The target was a DUF2513 domain-containing protein.

Target sequence: MKRDMELIRKILLHLEEKQDVNNWDSVVIEKYDPKVISYHIKLLYQAGLIEAKPLNTKDSYGMWLAKGLTWDGHDFIDAIKNDNIWAKIKGGIKSKGLELGQVSFAVLKEYAKMELKNILGIDG

Starting minibinder, 64 residues: NEDEKILRIWVKYVKYWTQVMRDGGDEEKLRRLERVHTKFVRKVQQGASEEELEALEREMESIV

Nothing was measured experimentally; all structures and binding effects were computational predictions.

The first variant carried Y13F in helix 1 of the binder, where Tyr13 rested against the target's Pro34. It was predicted to bind far less avidly than the starting design, which remained the incumbent, the best design so far. No reliable bound arrangement emerged. Phenylalanine lacks only the hydroxyl, so that group may have mattered, although the contact with Pro34 did not explain why.

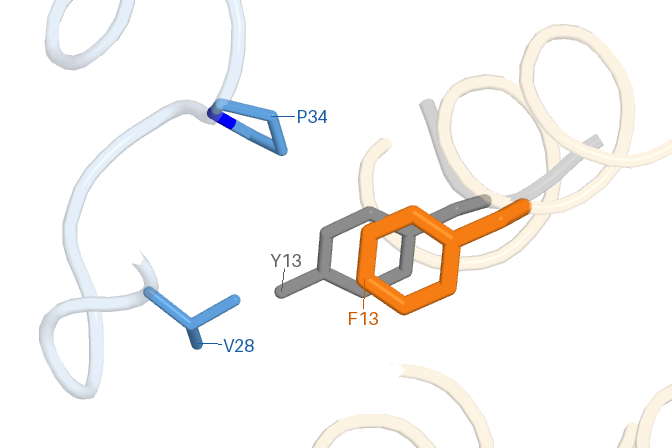
Y13F laid onto the earlier pose near target Val28 and Pro34, with the old side chain gray, the new one orange and target residues blue. Dashes in these pictures mark polar contacts in a single prediction; the discussion ignores those that don't recur across predictions.

V14L changed the neighboring Val14, which lay against the target's Pro34 and Lys35. The variant showed greatly reduced predicted binding and could not be placed on the target with confidence. Leucine is also hydrophobic but reaches farther than valine, suggesting that there was little spare room here.

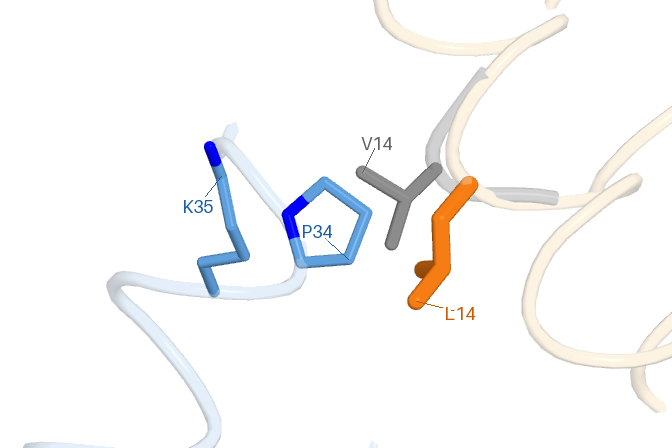
V14L laid onto the earlier pose, beside target Pro34 and Lys35.

W17Y replaced Trp17 in helix 1, whose indole lay along the target's Lys31, Tyr32, Asp33 and Pro34, where a loop runs into a helix. With W17Y installed, the design was expected to be a far inferior binder. Its position on the target became uncertain. A single aromatic ring probably could not cover this stretch as the fused rings had.

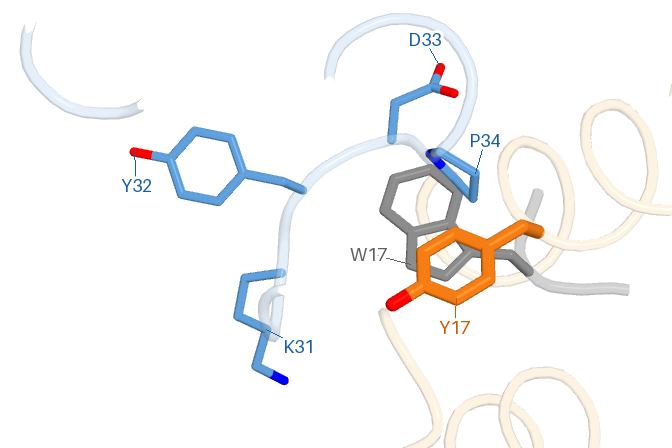
W17Y with target Lys31, Tyr32, Asp33 and Pro34.

L7Y and M21K came together in helix 1. Leu7 touched the target's Leu55, while Met21 had no consistent partner on the target. What the pair did was boost predicted binding, and the variant became the incumbent. Tyr7 kept the Leu55 contact and also reached the target's Asp59, forming a hydrogen bond, whereas Lys21 made no lasting contact. Elsewhere, binder Glu34 gained a hydrogen bond to the backbone of target Lys31, and binder Glu27 no longer sat near the like charge of target Glu30. These polar changes may have helped, but neither mutation was tested alone.

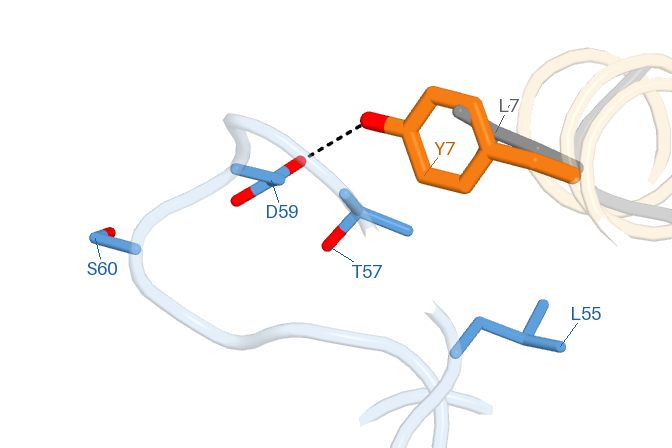
L7Y with target Leu55, Thr57, Asp59 and Ser60.

The next variant combined D3Y and W10T in helix 1. Asp3 touched the target's Leu55, and Trp10 lay against its Pro34, Ser38 and Met63. Introduced into the incumbent, the pair was a major setback for computed binding. No dependable complex was obtained. Threonine is much too small to fill the space of an indole, a plausible cause, though the added bulk at position 3 could also have contributed.

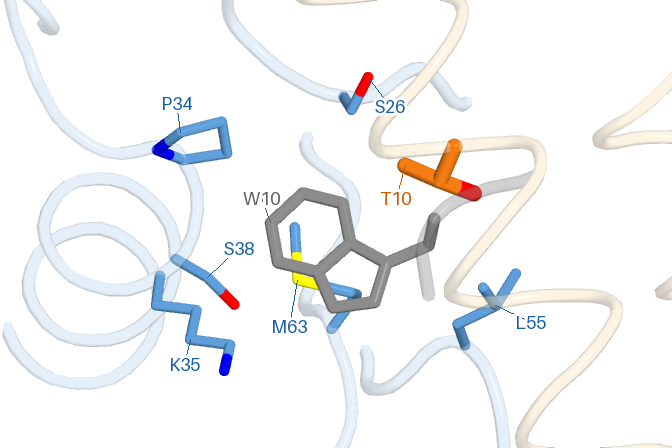
W10T with target Pro34, Lys35, Ser38, Leu55 and Met63.

W17Y was then paired with E34D in helix 2. Trp17 covered the target from Lys31 to Pro34, while the binder's Glu34 touched target Val28 and Glu30 and hydrogen-bonded to the Lys31 backbone. The variant was predicted to bind much less avidly than the incumbent, and it had no well-defined placement. W17Y had been damaging alone, and shortening the acidic side chain offered no evident rescue.

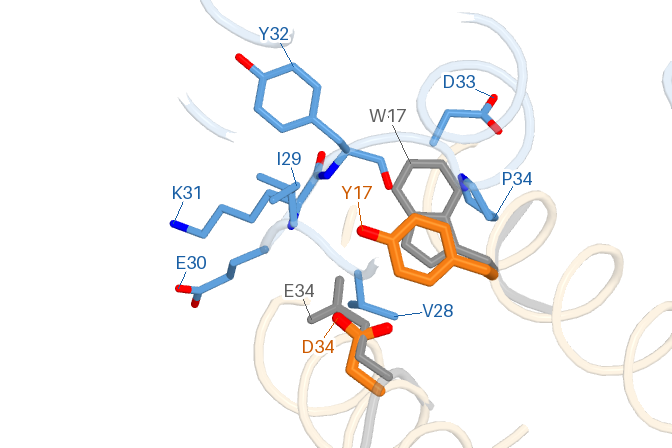
W17Y and E34D laid onto the earlier pose, along target Val28 through Pro34.

W10T and Y13M together replaced Trp10, which contacted the target's Pro34, Ser38 and Met63, and Tyr13, which shared Pro34. The variant showed sharply reduced binding in the predictions. New contacts could not be assigned reliably. Aromatic faces pack well against proline rings, and removing both probably dismantled much of the enclosure around Pro34.

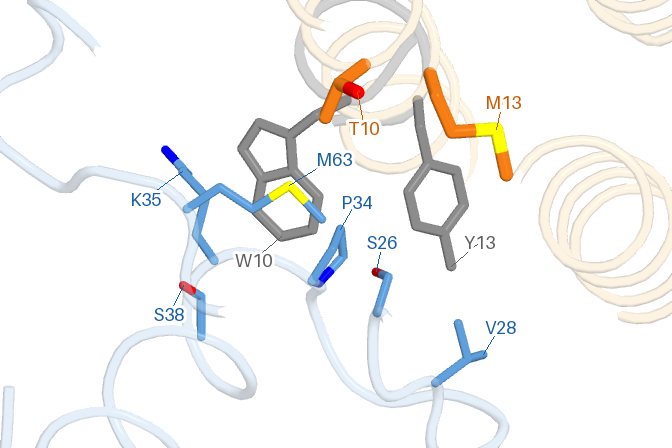
W10T and Y13M laid onto the earlier pose, near target Val28, Pro34, Ser38 and Met63.

Another variant joined W17Y to E27D in helix 2. Trp17 ran along target Lys31 to Pro34, and Glu27 leaned on Lys31 and formed a salt bridge with it. With both installed, the design was expected to be an inferior binder. It adopted a different pose, in which Tyr17 met the target's Val28 and Asp27 had no stable contact. That alternative arrangement may explain why the loss was milder than with W17Y alone.

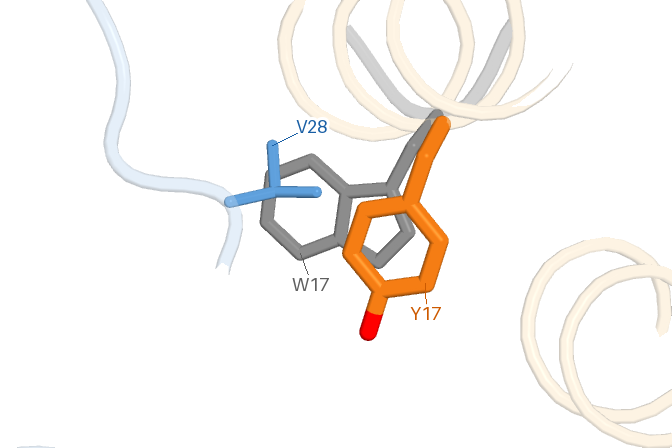
W17Y near target Val28, with the old binder laid onto the new pose.

H37Y changed His37 in helix 2, which touched and hydrogen-bonded to the target's Ser26. Its effect was to strengthen predicted binding, and it was carried forward with L7Y and M21K. Tyr37 preserved both interactions with Ser26 and added packing against the target's Val28, although binder Ile6 lost contact with target Met63. The larger ring apparently suited a loop offering a polar partner next to a hydrophobic one.

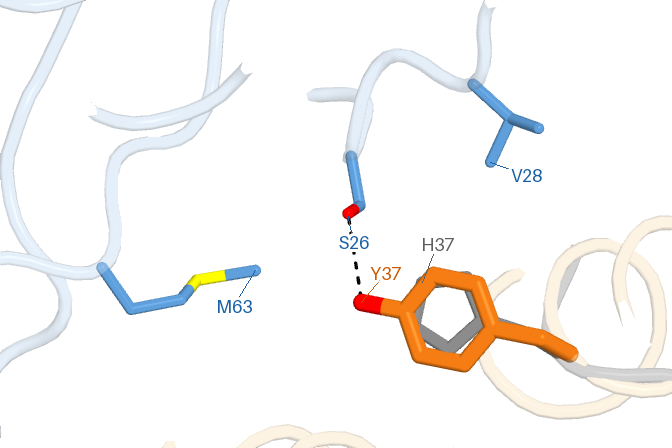
H37Y with target Ser26, Val28 and Met63.

Y7L and Y37K were tried together. In the incumbent, Tyr7 touched the target's Leu55, Asp59 and Ser60 and hydrogen-bonded to the Asp59 backbone, while Tyr37 engaged its Ser26 and Val28. The combination was a severe setback for modelled binding and gave no trustworthy pose. A flexible, charged lysine may have been a poor substitute for a ring against Val28, but its effect was not separated from the reversion at position 7.

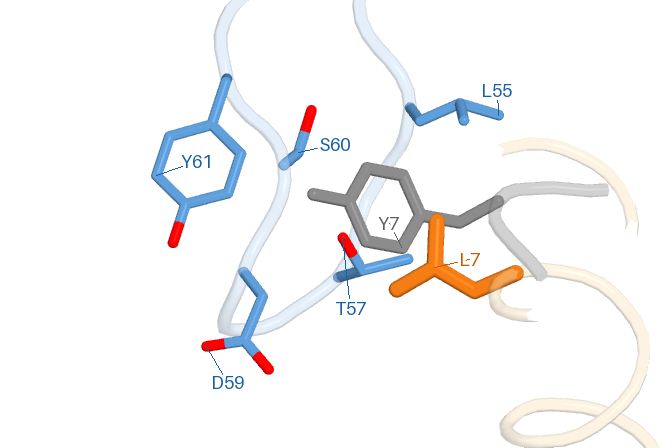
Y7L laid onto the earlier pose, near target Leu55, Thr57, Asp59, Ser60 and Tyr61.

D3Y was next combined with V14L. Asp3 contacted the target's Leu55 and Asn56, with a hydrogen bond to the latter's backbone, and Val14 sat against its Pro34 and Lys35. The variant was predicted to bind far less avidly than the incumbent. How it would sit on the target was unresolved. V14L had caused a large loss alone, so little could be inferred about position 3.

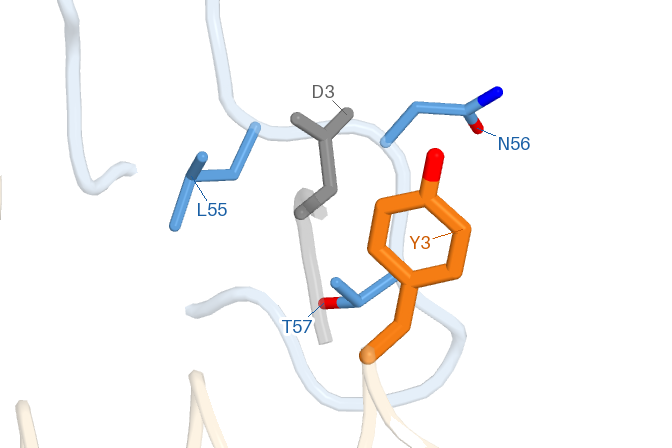
D3Y laid onto the earlier pose, beside target Leu55, Asn56 and Thr57.

E34A and T38I altered successive turns of helix 2. Glu34 touched the target's Val28 and Glu30 and bonded to its Lys31 backbone, whereas Thr38 only grazed Val28. The variant showed improved predicted binding and became the incumbent. Ala34 made only marginal contact, but Ile38 settled against Val28. Hydrogen bonds also appeared from binder Tyr7, Trp17 and Gln45 to target Asp59, the Glu30 backbone and Asn23, respectively. Tyr7 gave up its Asp59 backbone bond and its contact with target Ser60, and binder Glu4 left target Thr57. A more hydrophobic surface facing Val28 was a plausible benefit, with the credit belonging to the pair.

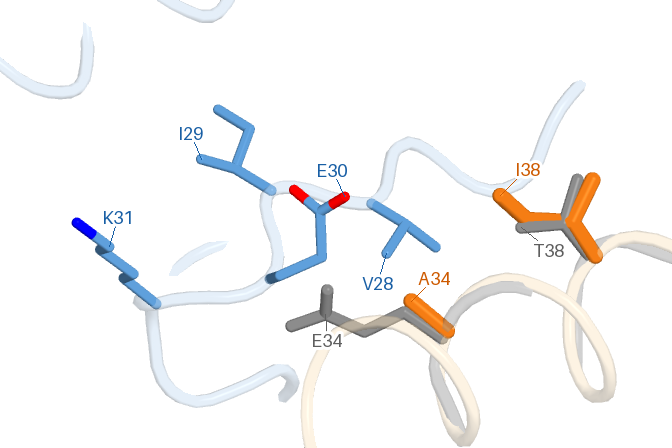
E34A and T38I with target Val28, Ile29, Glu30 and Lys31.

W17N replaced Trp17, which by then hydrogen-bonded to the backbone of target Glu30 and Tyr32 as well as covering Lys31 to Pro34. With W17N installed, the design was expected to be a much poorer binder. Asn17 reached only Pro34. Binder Trp10 lost its own Pro34 contact, and binder Tyr7 its bond to target Asp59. The target's Glu30 gained a salt bridge with binder Arg31 but also came near the like charge of binder Glu27. The small amide seemed unable to span the loop.

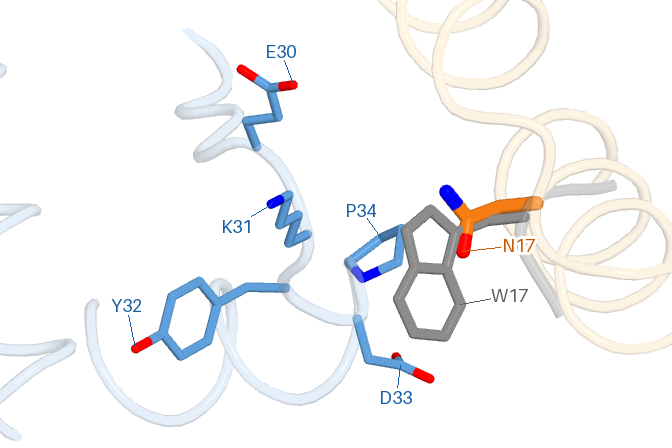
W17N with target Glu30 through Pro34.

Y13V and E27Y changed Tyr13, which rested on the target's Pro34, and Glu27, the salt-bridge partner of its Lys31. What they did was reduce computed binding drastically, leaving no credible docking arrangement. The loss of the ring beside the proline, of the charge beside the lysine, or of both could have been responsible.

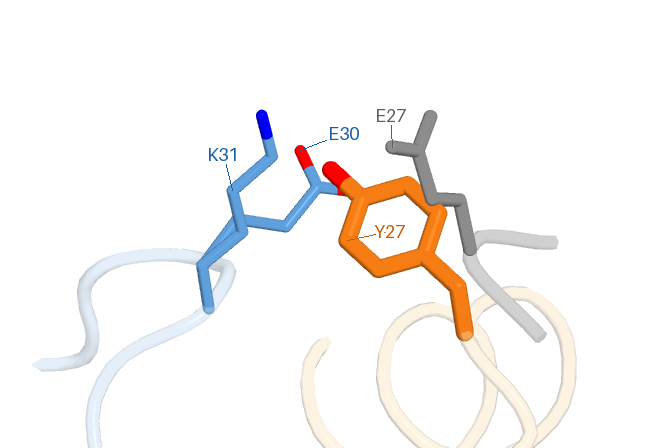
E27Y with target Glu30 and Lys31.

W10M and V14Y replaced Trp10 and Val14, which both contacted the target's Pro34 and Lys35, with Trp10 also reaching its Met63. Introduced into the incumbent, they were a large setback for predicted binding. The binder could not be positioned reliably. Adding a ring at position 14 apparently did not make up for removing the indole a turn away, and may have crowded the target helix.

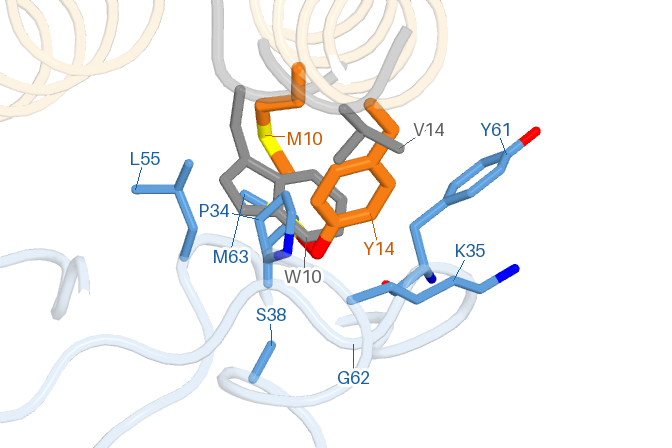
W10M and V14Y with target residues including Pro34, Lys35, Ser38 and Met63.

W17Y was also tested with Q45R in helix 2. Trp17 engaged the target from Glu30 to Pro34, and Gln45 hydrogen-bonded to its Asn23 and the backbone of its Trp24. The variant was predicted to bind much less avidly than the incumbent. Tyr17 bonded to the backbone of target Lys31 and Asp33 and lay along Tyr32 to Pro34, but no longer packed against Lys31. Arg45 kept the Trp24 bond and traded Asn23 for a salt bridge with target Asp25, while binder Ile6 lost target Leu55. The new polar contacts presumably could not replace the indole's broad fit.

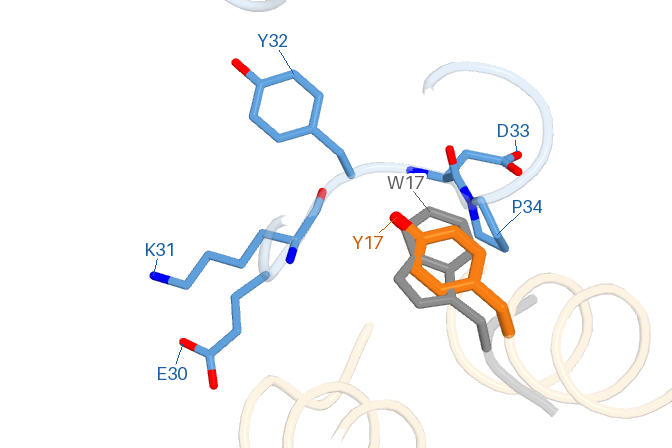
W17Y with target Glu30 through Pro34.

I6Q and W17K changed Ile6, which touched the target's Leu55 from helix 1, and Trp17, spread along its Glu30 to Pro34 stretch. The variant showed heavily reduced modelled binding, with no convincing bound geometry. Losing the tryptophan was probably sufficient, given the single mutations there, so the effect of a polar residue at position 6 remained unknown.

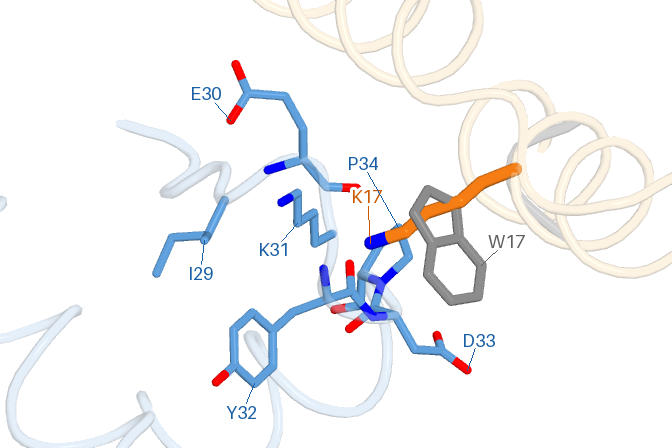
W17K laid onto the earlier pose, along target Ile29 through Pro34.

Y7K and V14R put positive charges into helix 1. Tyr7 touched the target's Leu55 and Asp59, hydrogen-bonding to the latter, and Val14 contacted its Pro34 and Lys35. With the pair installed, the design was expected to be a weaker binder. Lys7 left Leu55 for target Thr57, Asp59 and Tyr61, bonding to the Asp59 backbone. Arg14 retained only Lys35, and binder Gln45 lost its bond to target Asn23. Reduced hydrophobic packing and an arginine beside a lysine were both possible costs.

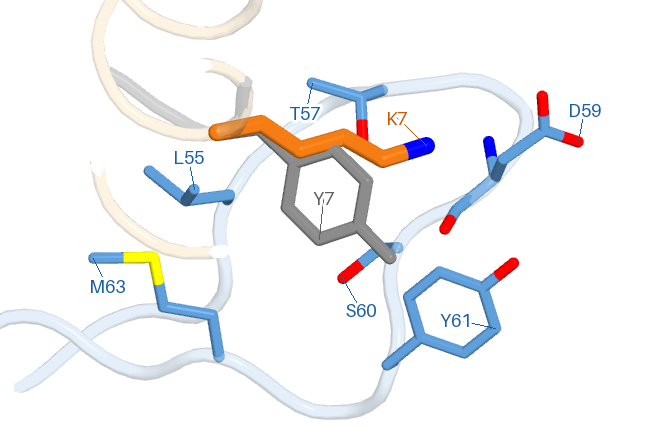
Y7K with target Leu55, Thr57, Asp59, Ser60, Tyr61 and Met63.

I6L and Y7L changed the neighbors Ile6 and Tyr7, which both lay against the target's Leu55, with Tyr7 also bonded to its Asp59. The pair was a roughly neutral change for predicted binding, and the incumbent was kept. Both leucines touched Leu55, with Leu6 adding target Met63 and Leu7 target Thr57 and Ser60. Binder Trp10 gained target Ser38 and Gly62. Binder Trp17 lost its bond to the target's Glu30 backbone and its packing on Lys31, and binder Gln45 its bond to target Asn23. New packing may have offset the lost hydrogen bonds, so Tyr7 seemed dispensable in this setting.

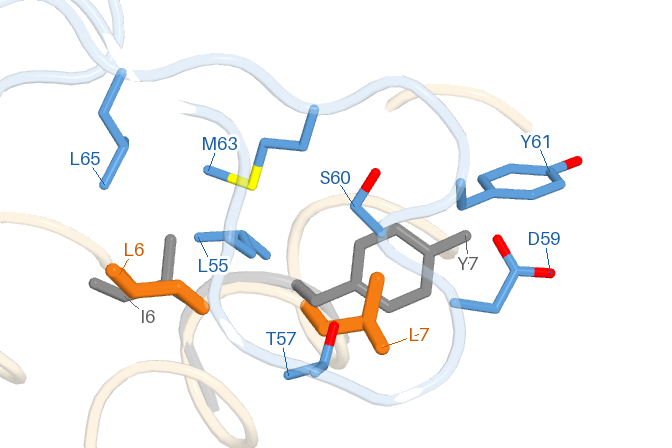
Y7L and I6L with target residues including Leu55, Thr57, Asp59, Ser60 and Met63.

The best design overall carried L7Y, M21K, E34A, H37Y and T38I. It was predicted to bind far better than the starting design, and its interface was modelled with confidence.

Final sequence: NEDEKIYRIWVKYVKYWTQVKRDGGDEEKLRRLARVYIKFVRKVQQGASEEELEALEREMESIV

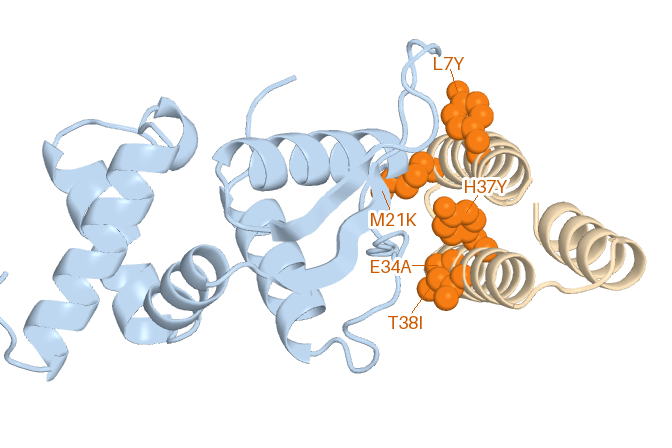
The whole final complex, with the target pale blue, the binder pale orange and side chains that differ from the start as orange spheres.

The predictions favored a binder that surrounded the target's Pro34 with Trp10, Tyr13, Val14 and Trp17 from helix 1. Single mutations supported tryptophan at 17, tyrosine at 13 and a compact valine at 14, since even conservative replacements were very costly. The case for tryptophan at 10 rested on paired mutations. Binder positions 6 and 7 suited hydrophobic or aromatic side chains against target Leu55, either isoleucine with tyrosine or leucine at both.

On helix 2, the predictions favored tyrosine at 37, bridging target Ser26 and Val28, and alanine at 34 together with isoleucine at 38 beside Val28. The best design also kept Glu27 opposite target Lys31 and Gln45 bonded to target Asn23 and Trp24, although neither was tested alone. The changes to avoid were shrinking the aromatics around the target's Pro34, enlarging binder position 14, and giving up broad packing in exchange for charged or polar contacts.